Interviewer: The target is an Imm33 domain-containing immunity protein from Enterovibrio, and the binder is a nanobody.

The target sequence: MTQHTELNGNSSHSPILLGYVIVNKKLIDDGKSIGYFYRETPDSSEDSGWRFFTGEETQEFVDNAENFVLYSASKLAALHPAILPFLGLNAPVELEWYEDDYVLVEEA

The starting nanobody: QVQLQESGGGLVQAGGSLRLSCVASGRTFGLLVVVWFRQAPGKERKFVAAILGDTTEYAESVKGRFTISRDNAKNTVHLQMNSLKPEDTAVYYCHSVSYSDRRPYWGKGTQVTVSS

Structure prediction before any mutation:
């Protein structure tokens, strides 16, 4: 395997083949950690169904569209690599940070 | 609950422009993501554009010609469609999903017909 990367237009890895994610801006701009994320069934392939949160948002914060953005799944995973093992899970699925890892939220 | 109503469709010559509007009404928390889809006769529904906050996404076939925008004061999303082509002919649907209730909302659709 050559370690010489194609740093031209192909130096990046193949993009994660997911549609956009919905993410709290603070997870991108402010260095906040992802504390909670879930996947719902999307209405199109352009939407991955994944939604990402700090886990500390108030209802008022969540209800304000200006606090959230559409974002690339691959870019988000580059910023927050710990989510990578979970991105392939089928909806519905829900995860929260507990102690030192993400755990599935059980639906009784 | 939320109700969505599209307007602005019609018949237009190729190269022309139309501006679609989607007005959300009713009480809801978290009606945040708005997506335009279109469906041509006998075809599957296709993504056109989405807006959330100050971010947008576009289907490759409409980049540079269509612009999605949001007027939060009027709870309205617009789709400005320029340089229209016959292949843009479709029923255009406004769609939204609320984070709070995780429930999709659809408009009735508005017909856009582009003649050559």
């Amino acid at each position: 395997m050559t370690q010489h990367t194609e740093l031209n237009g192909n130096s990046s890895h193949s993009p994660i083949l997911l549609g956009y994610v919905i993410v709290n801006k603070k997870l991108i701009d402010d260095g906040k950690s992802i504390g909670y994320f879930y996947r719902e069934t999307p209405d199109s392939s352009e939407d991955s169904g994944w939604r990402f949160f700090t886990g500390e948002e108030t209802q008022e914060f969540v209800d304000n569209a200006e606090n959230f953005v559409l974002y690339s799944a691959s870019k988000l995973a580059a910023l927050h690599p710990a989510i990578l093992p979970f991105l392939g899970l089928n909806a519905p699925v829900e995860l929260e940070w507990y102690e030192d890892d993400y755990v599935l939220v059980e639906e009784a | 609950q939320v109700q969505l109503q599209e307007s602005g469709g019609g018949l237009v010559q190729a190269g022309g422009s139309l501006r679609l509007s989607c007005v959300a009404s009713g009480r809801t928390f978290g009606l945040l993501v708005v997506v335009w889809f279109r469906q041509a006769p006998g075809k599957e529904r296709k993504f056109v554009a989405a807006i959330l906050g100050d971010t947008t996404e576009y289907a490759e076939s409409v980049k540079g010609r269509f612009t999605i925008s949001r007027d939060n004061a009027k709870n309205t999303v617009h789709l400005q469609m320029n340089s229209l082509k016959p292949e843009d002919t479709a029923v255009y649907y406004c769609h939204s999903v609320s984070y709070s209730d995780r429930r999709p909302y659809w408009g009735k659709g508005t017909q856009v017909t582009v003649s050559s």

What is the site like?

Designer: It combines hydrophobic and aromatic target residues, including Y20, I22, Y38, F68, V69 and L70, with acidic ones such as D43, D63 and E94. Numbering is sequential along each chain and follows no antibody scheme. All structures and binding outcomes here are predicted by a model, not measured.

Interviewer: What does E57→P do in the binder's CDR2 loop?

Designer: The calculation disfavors it. Binder E57 lies against target Y20 and L70, and the variant has no reliable placement. Proline may give up that packing or distort the backbone, since it restricts rotation and lacks an amide hydrogen.

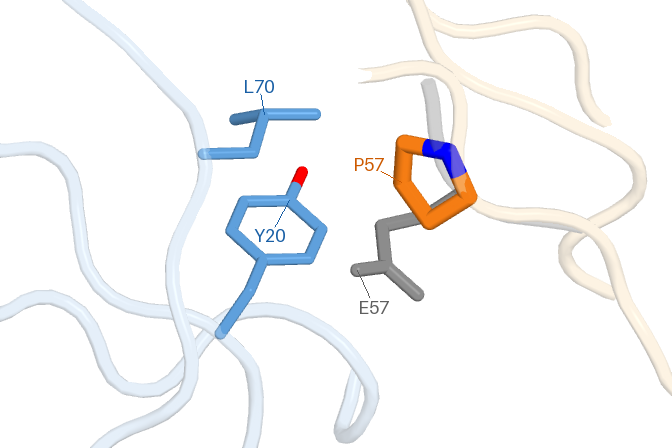
E57→P overlaid on the parent's pose near target Y20 and L70, with the old side chain gray, the new one orange and target residues blue. In every panel, a dashed line is a polar contact in that particular model; the discussion ignores those that don't recur across predictions.

Interviewer: And V33→L, in CDR1?

Designer: That is favored, and it becomes the parent, the design on which further edits are made. Both side chains touch target I22, while binder Y99 loses its contact with target F68. The longer leucine may fill the hydrophobic space better, though the contacts alone don't explain the gain.

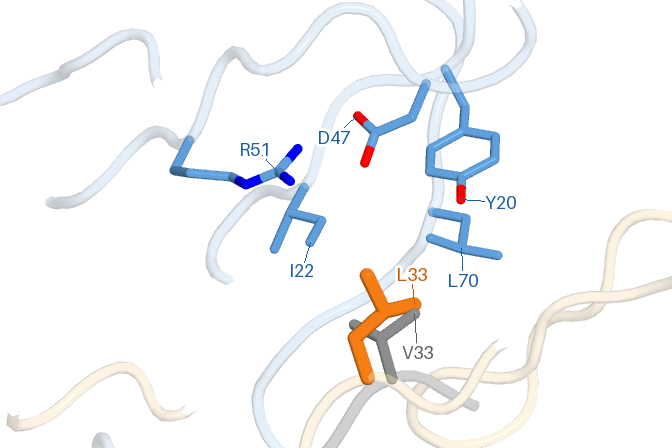
V33→L among target Y20, I22, D47, R51 and L70.

Interviewer: How does S100→R in CDR3 fare?

Designer: It is disfavored. The parent's serine hydrogen-bonds to target Q59 and D63, and with arginine the model is unsure how the nanobody docks. A positive charge could suit D63, but perhaps this parent's loop cannot position so long a side chain.

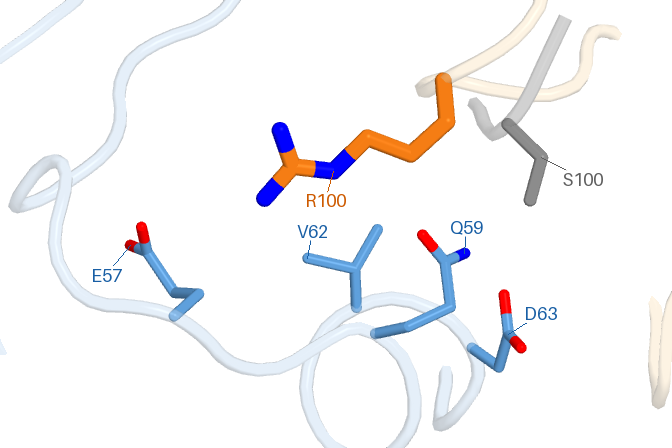
S100→R beside target Q59, V62 and D63.

Interviewer: What about G53→T in CDR2?

Designer: The calculation strongly disfavors it. The glycine only grazes target A65, E66 and F68, and threonine leaves no dependable pose. Light contact need not mean spare room: a branched side chain may crowd the target or strain the loop.

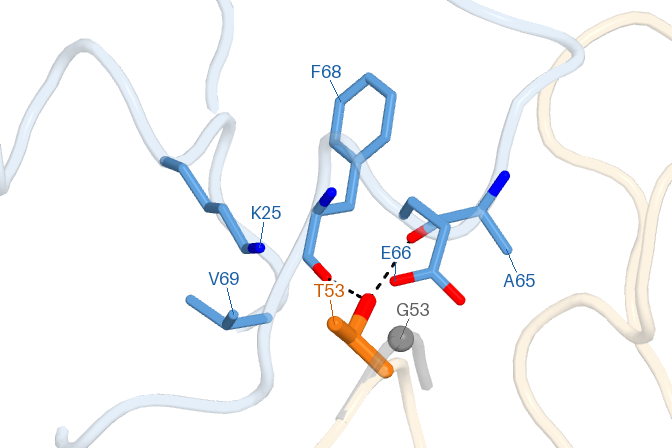
G53→T near target K25, A65, E66, F68 and V69.

Interviewer: In the same loop, what happens with T55→L?

Designer: It is heavily disfavored. Binder T55 rests on target V69 and L70 and hydrogen-bonds to the L70 backbone. The variant's placement is uncertain, but leucine is bulkier and has no hydroxyl, so hydrophobicity alone probably cannot replace threonine's fit.

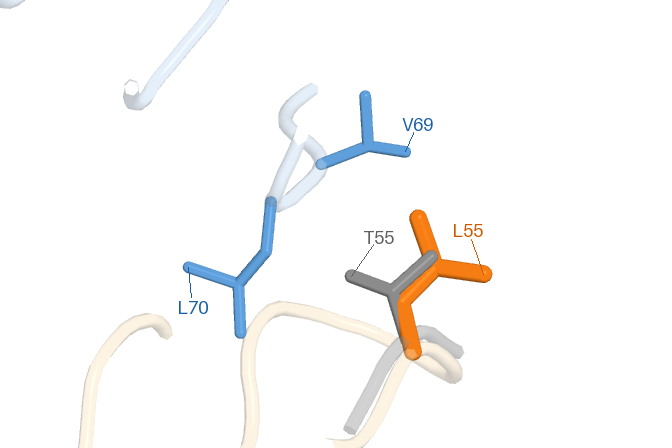
T55→L superimposed on the parent's pose, with target V69 and L70.

Interviewer: And L52→N, also in CDR2?

Designer: Disfavored by a wide margin. The leucine sits against target I22, A65, F68, V69 and L70, whereas the asparagine variant finds no convincing position. Burying a polar amide on that patch would likely cost hydrogen bonds to water without replacing them.

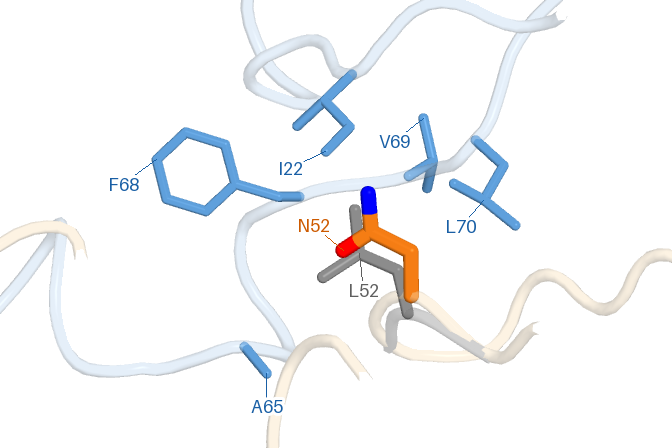
L52→N laid over the parent's pose, among target I22, A65, F68, V69 and L70.

Interviewer: Back in CDR1, what does L33→T give?

Designer: A strongly disfavored variant. Leucine packs against target I22, and with threonine the complex is poorly defined. Threonine is shaped much like the original valine, which did dock, so its polarity is a likelier problem than size alone.

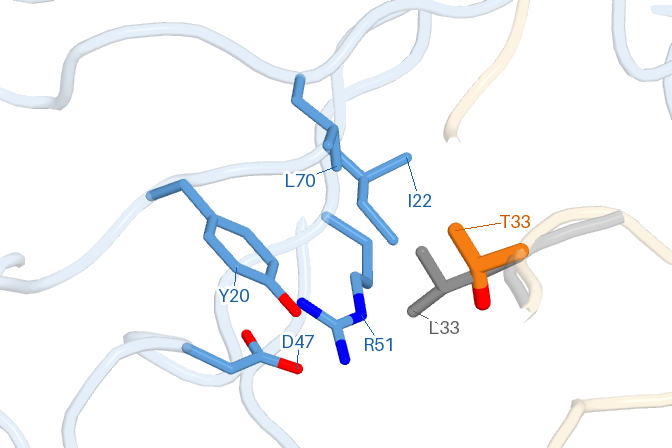
L33→T overlaid on the parent's pose, near target Y20, I22 and L70.

Interviewer: What comes of R102→P in CDR3?

Designer: The calculation disfavors it sharply. The arginine hydrogen-bonds to target Y36, lies against Y38 and forms a salt bridge with E94. No trustworthy pose emerges for proline, which lacks the reach, charge and hydrogen-bond donors for that role and may also bend the loop.

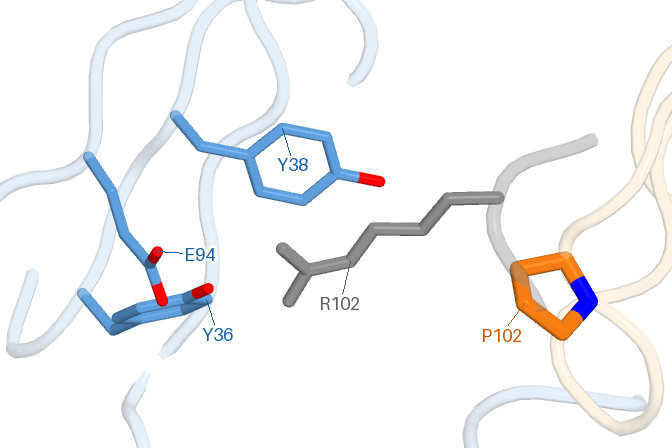
R102→P with target Y36, Y38 and E94.

Interviewer: How about G53→H in CDR2?

Designer: It is strongly disfavored. Where glycine skims target A65, E66 and F68, histidine adds a whole ring, and the docking becomes uncertain. As with threonine, there may simply be too little space.

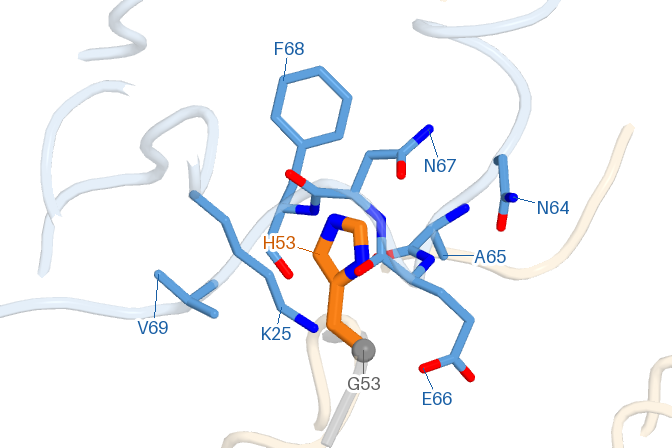
G53→H placed on the parent's pose, near target A65, E66 and F68.

Interviewer: And V35→W, at the end of CDR1?

Designer: Heavily disfavored as well. The valine makes only glancing contact with target Y20, and the tryptophan variant cannot be placed reliably. Its large ring might collide with the target or disturb the nanobody's own packing.

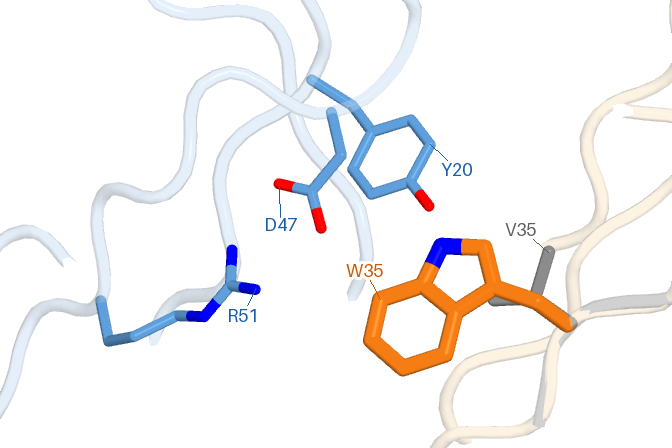
V35→W superimposed on the parent's pose, with target Y20, D47 and R51.

Interviewer: What does the calculation make of G53→I?

Designer: It strongly disfavors it. Glycine's light touch on target A65, E66 and F68 again gives way to an unresolved pose. Polar, aromatic and aliphatic replacements all fare badly, suggesting that this position needs glycine's small size or backbone freedom.

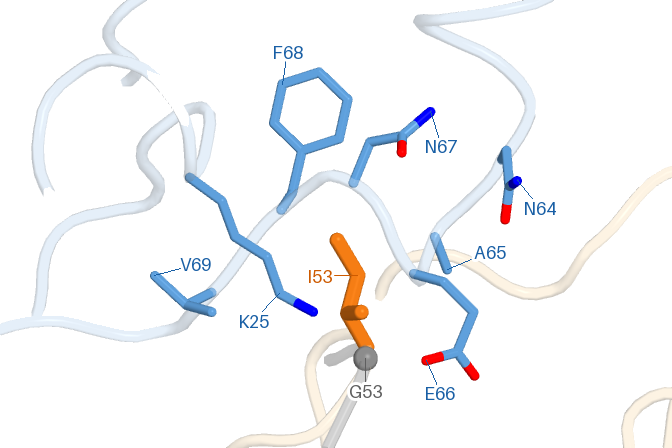
G53→I laid over the parent's pose, beside target A65, E66 and F68.

Interviewer: What about Y99→L in CDR3?

Designer: That is strongly favored, and it joins V33→L in the parent. Tyrosine contacts target Y38, F53 and V62, while leucine lies against I22, R51 and F68. The smaller, nonplanar side chain seems to settle better into the hydrophobic patch that binder L33 and L52 also use.

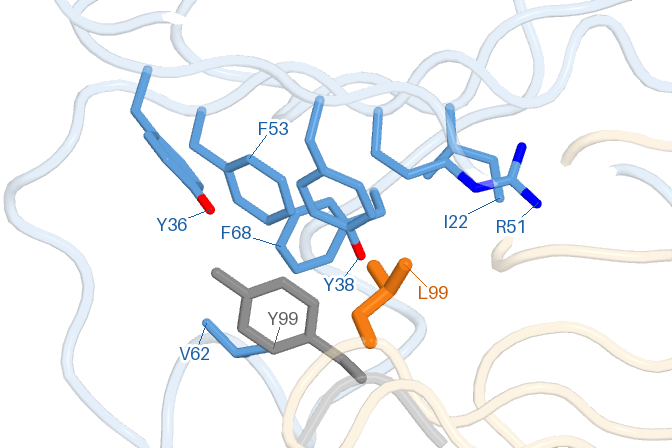
Y99→L among target I22, Y38, R51, F53, V62 and F68.

Interviewer: How does L32→V in CDR1 turn out?

Designer: The calculation favors it, so it is carried forward. Leucine touches target A65, and valine touches both A65 and D63, although binder H95 stops packing against target D43. A shorter side chain may let CDR1 sit closer to this helical stretch.

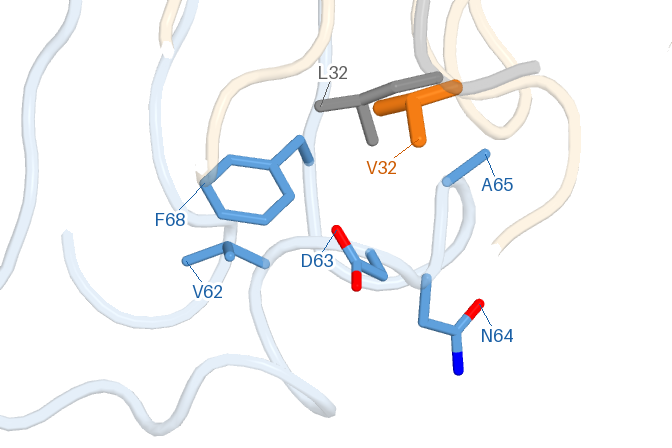
L32→V near target D63, A65 and F68.

Interviewer: And S100→R on this parent?

Designer: This time it is neither favored nor disfavored, and serine stays. Serine's packing against target Q59 and hydrogen bond to D63 are traded for a salt bridge to D63, apparently an even exchange. The same edit is disfavored before Y99→L/L32→V enter the parent, so its effect depends on context, though neither edit can be singled out as the cause.

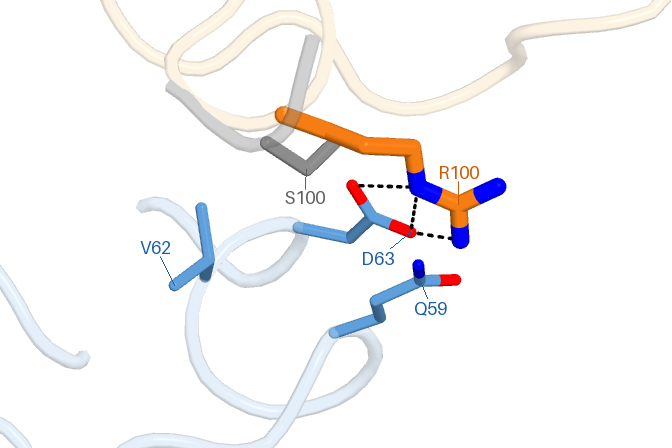
S100→R with target Q59, V62 and D63.

Interviewer: What happens with L52→V in CDR2?

Designer: It is favored and enters the parent. Valine keeps target I22, F68, V69 and L70 but gives up A65. Elsewhere, binder H95 packs against target D43 again, and binder L99 gains a backbone hydrogen bond to target Y38. Unlike asparagine, valine keeps the position nonpolar, and its compactness may let the wider interface settle.

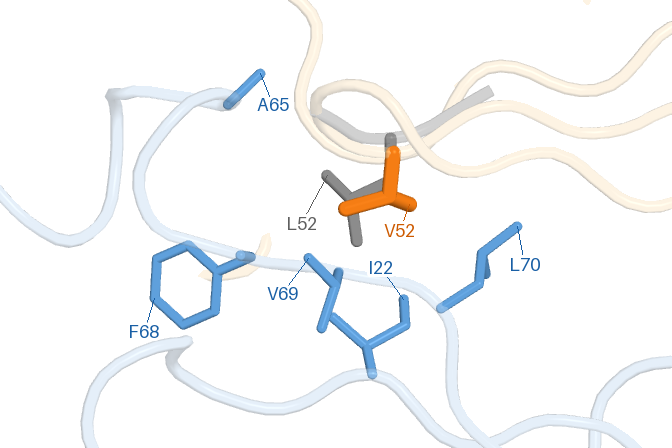
L52→V among target I22, A65, F68, V69 and L70.

Interviewer: And P104→K, in CDR3?

Designer: The calculation favors it, and it is kept. Proline has no consistent contact, whereas lysine lies along target D43, forms a salt bridge with it and hydrogen-bonds to the target T41 backbone. A long, positive side chain plausibly suits this acidic loop. Binder L99 also picks up target F53, while binder V32 loses target D63.

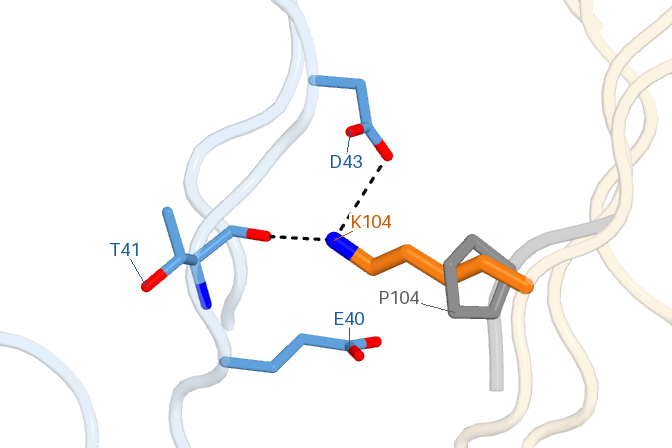
P104→K beside target E40, T41 and D43.

Interviewer: Which design comes out best overall?

Designer: The one carrying L32→V/V33→L/L52→V/Y99→L/P104→K. It is strongly favored over the start, and its interface is predicted with confidence.

Its sequence: QVQLQESGGGLVQAGGSLRLSCVASGRTFGLVLVVWFRQAPGKERKFVAAIVGDTTEYAESVKGRFTISRDNAKNTVHLQMNSLKPEDTAVYYCHSVSLSDRRKYWGKGTQVTVSS

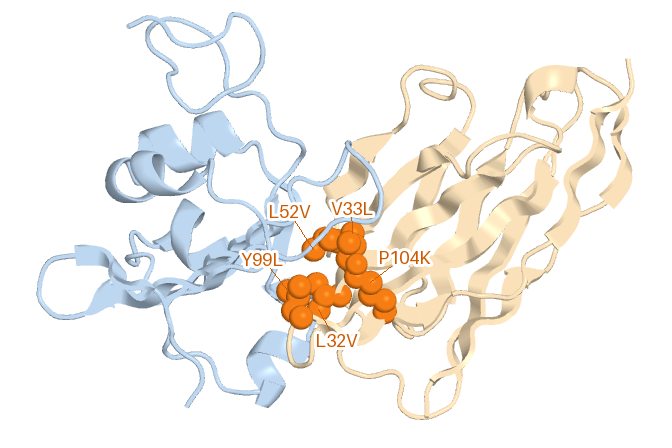
The whole final complex, with the target pale blue, the binder pale orange and side chains that differ from the start as orange spheres.

Interviewer: So what does this target want from a binder?

Designer: The predictions favor aliphatic side chains of well-matched size on the patch around target I22 and F68: leucine at binder positions 33 and 99, and valine at 32 and 52. The largest gain comes at 99, where leucine replaces a bigger aromatic residue.

Around that patch, they favor polar partners. Binder R102 and K104 pair with target E94 and D43, respectively, binder S100 hydrogen-bonds to target D63, and binder T55 to the backbone of target L70. Binder F37, F47, H95 and W106 also meet the target's acidic loop, though no variant tests them.

The predictions favor keeping binder G53, whose backbone hydrogen-bonds to that of target A65 in the final design. They disfavor polar replacements at binder 33 and 52, proline at 57 and 102, tryptophan at 35 and leucine at 55. Arginine at 100 brings no predicted advantage even with a salt bridge, so a new charge has to be weighed against the contacts it replaces.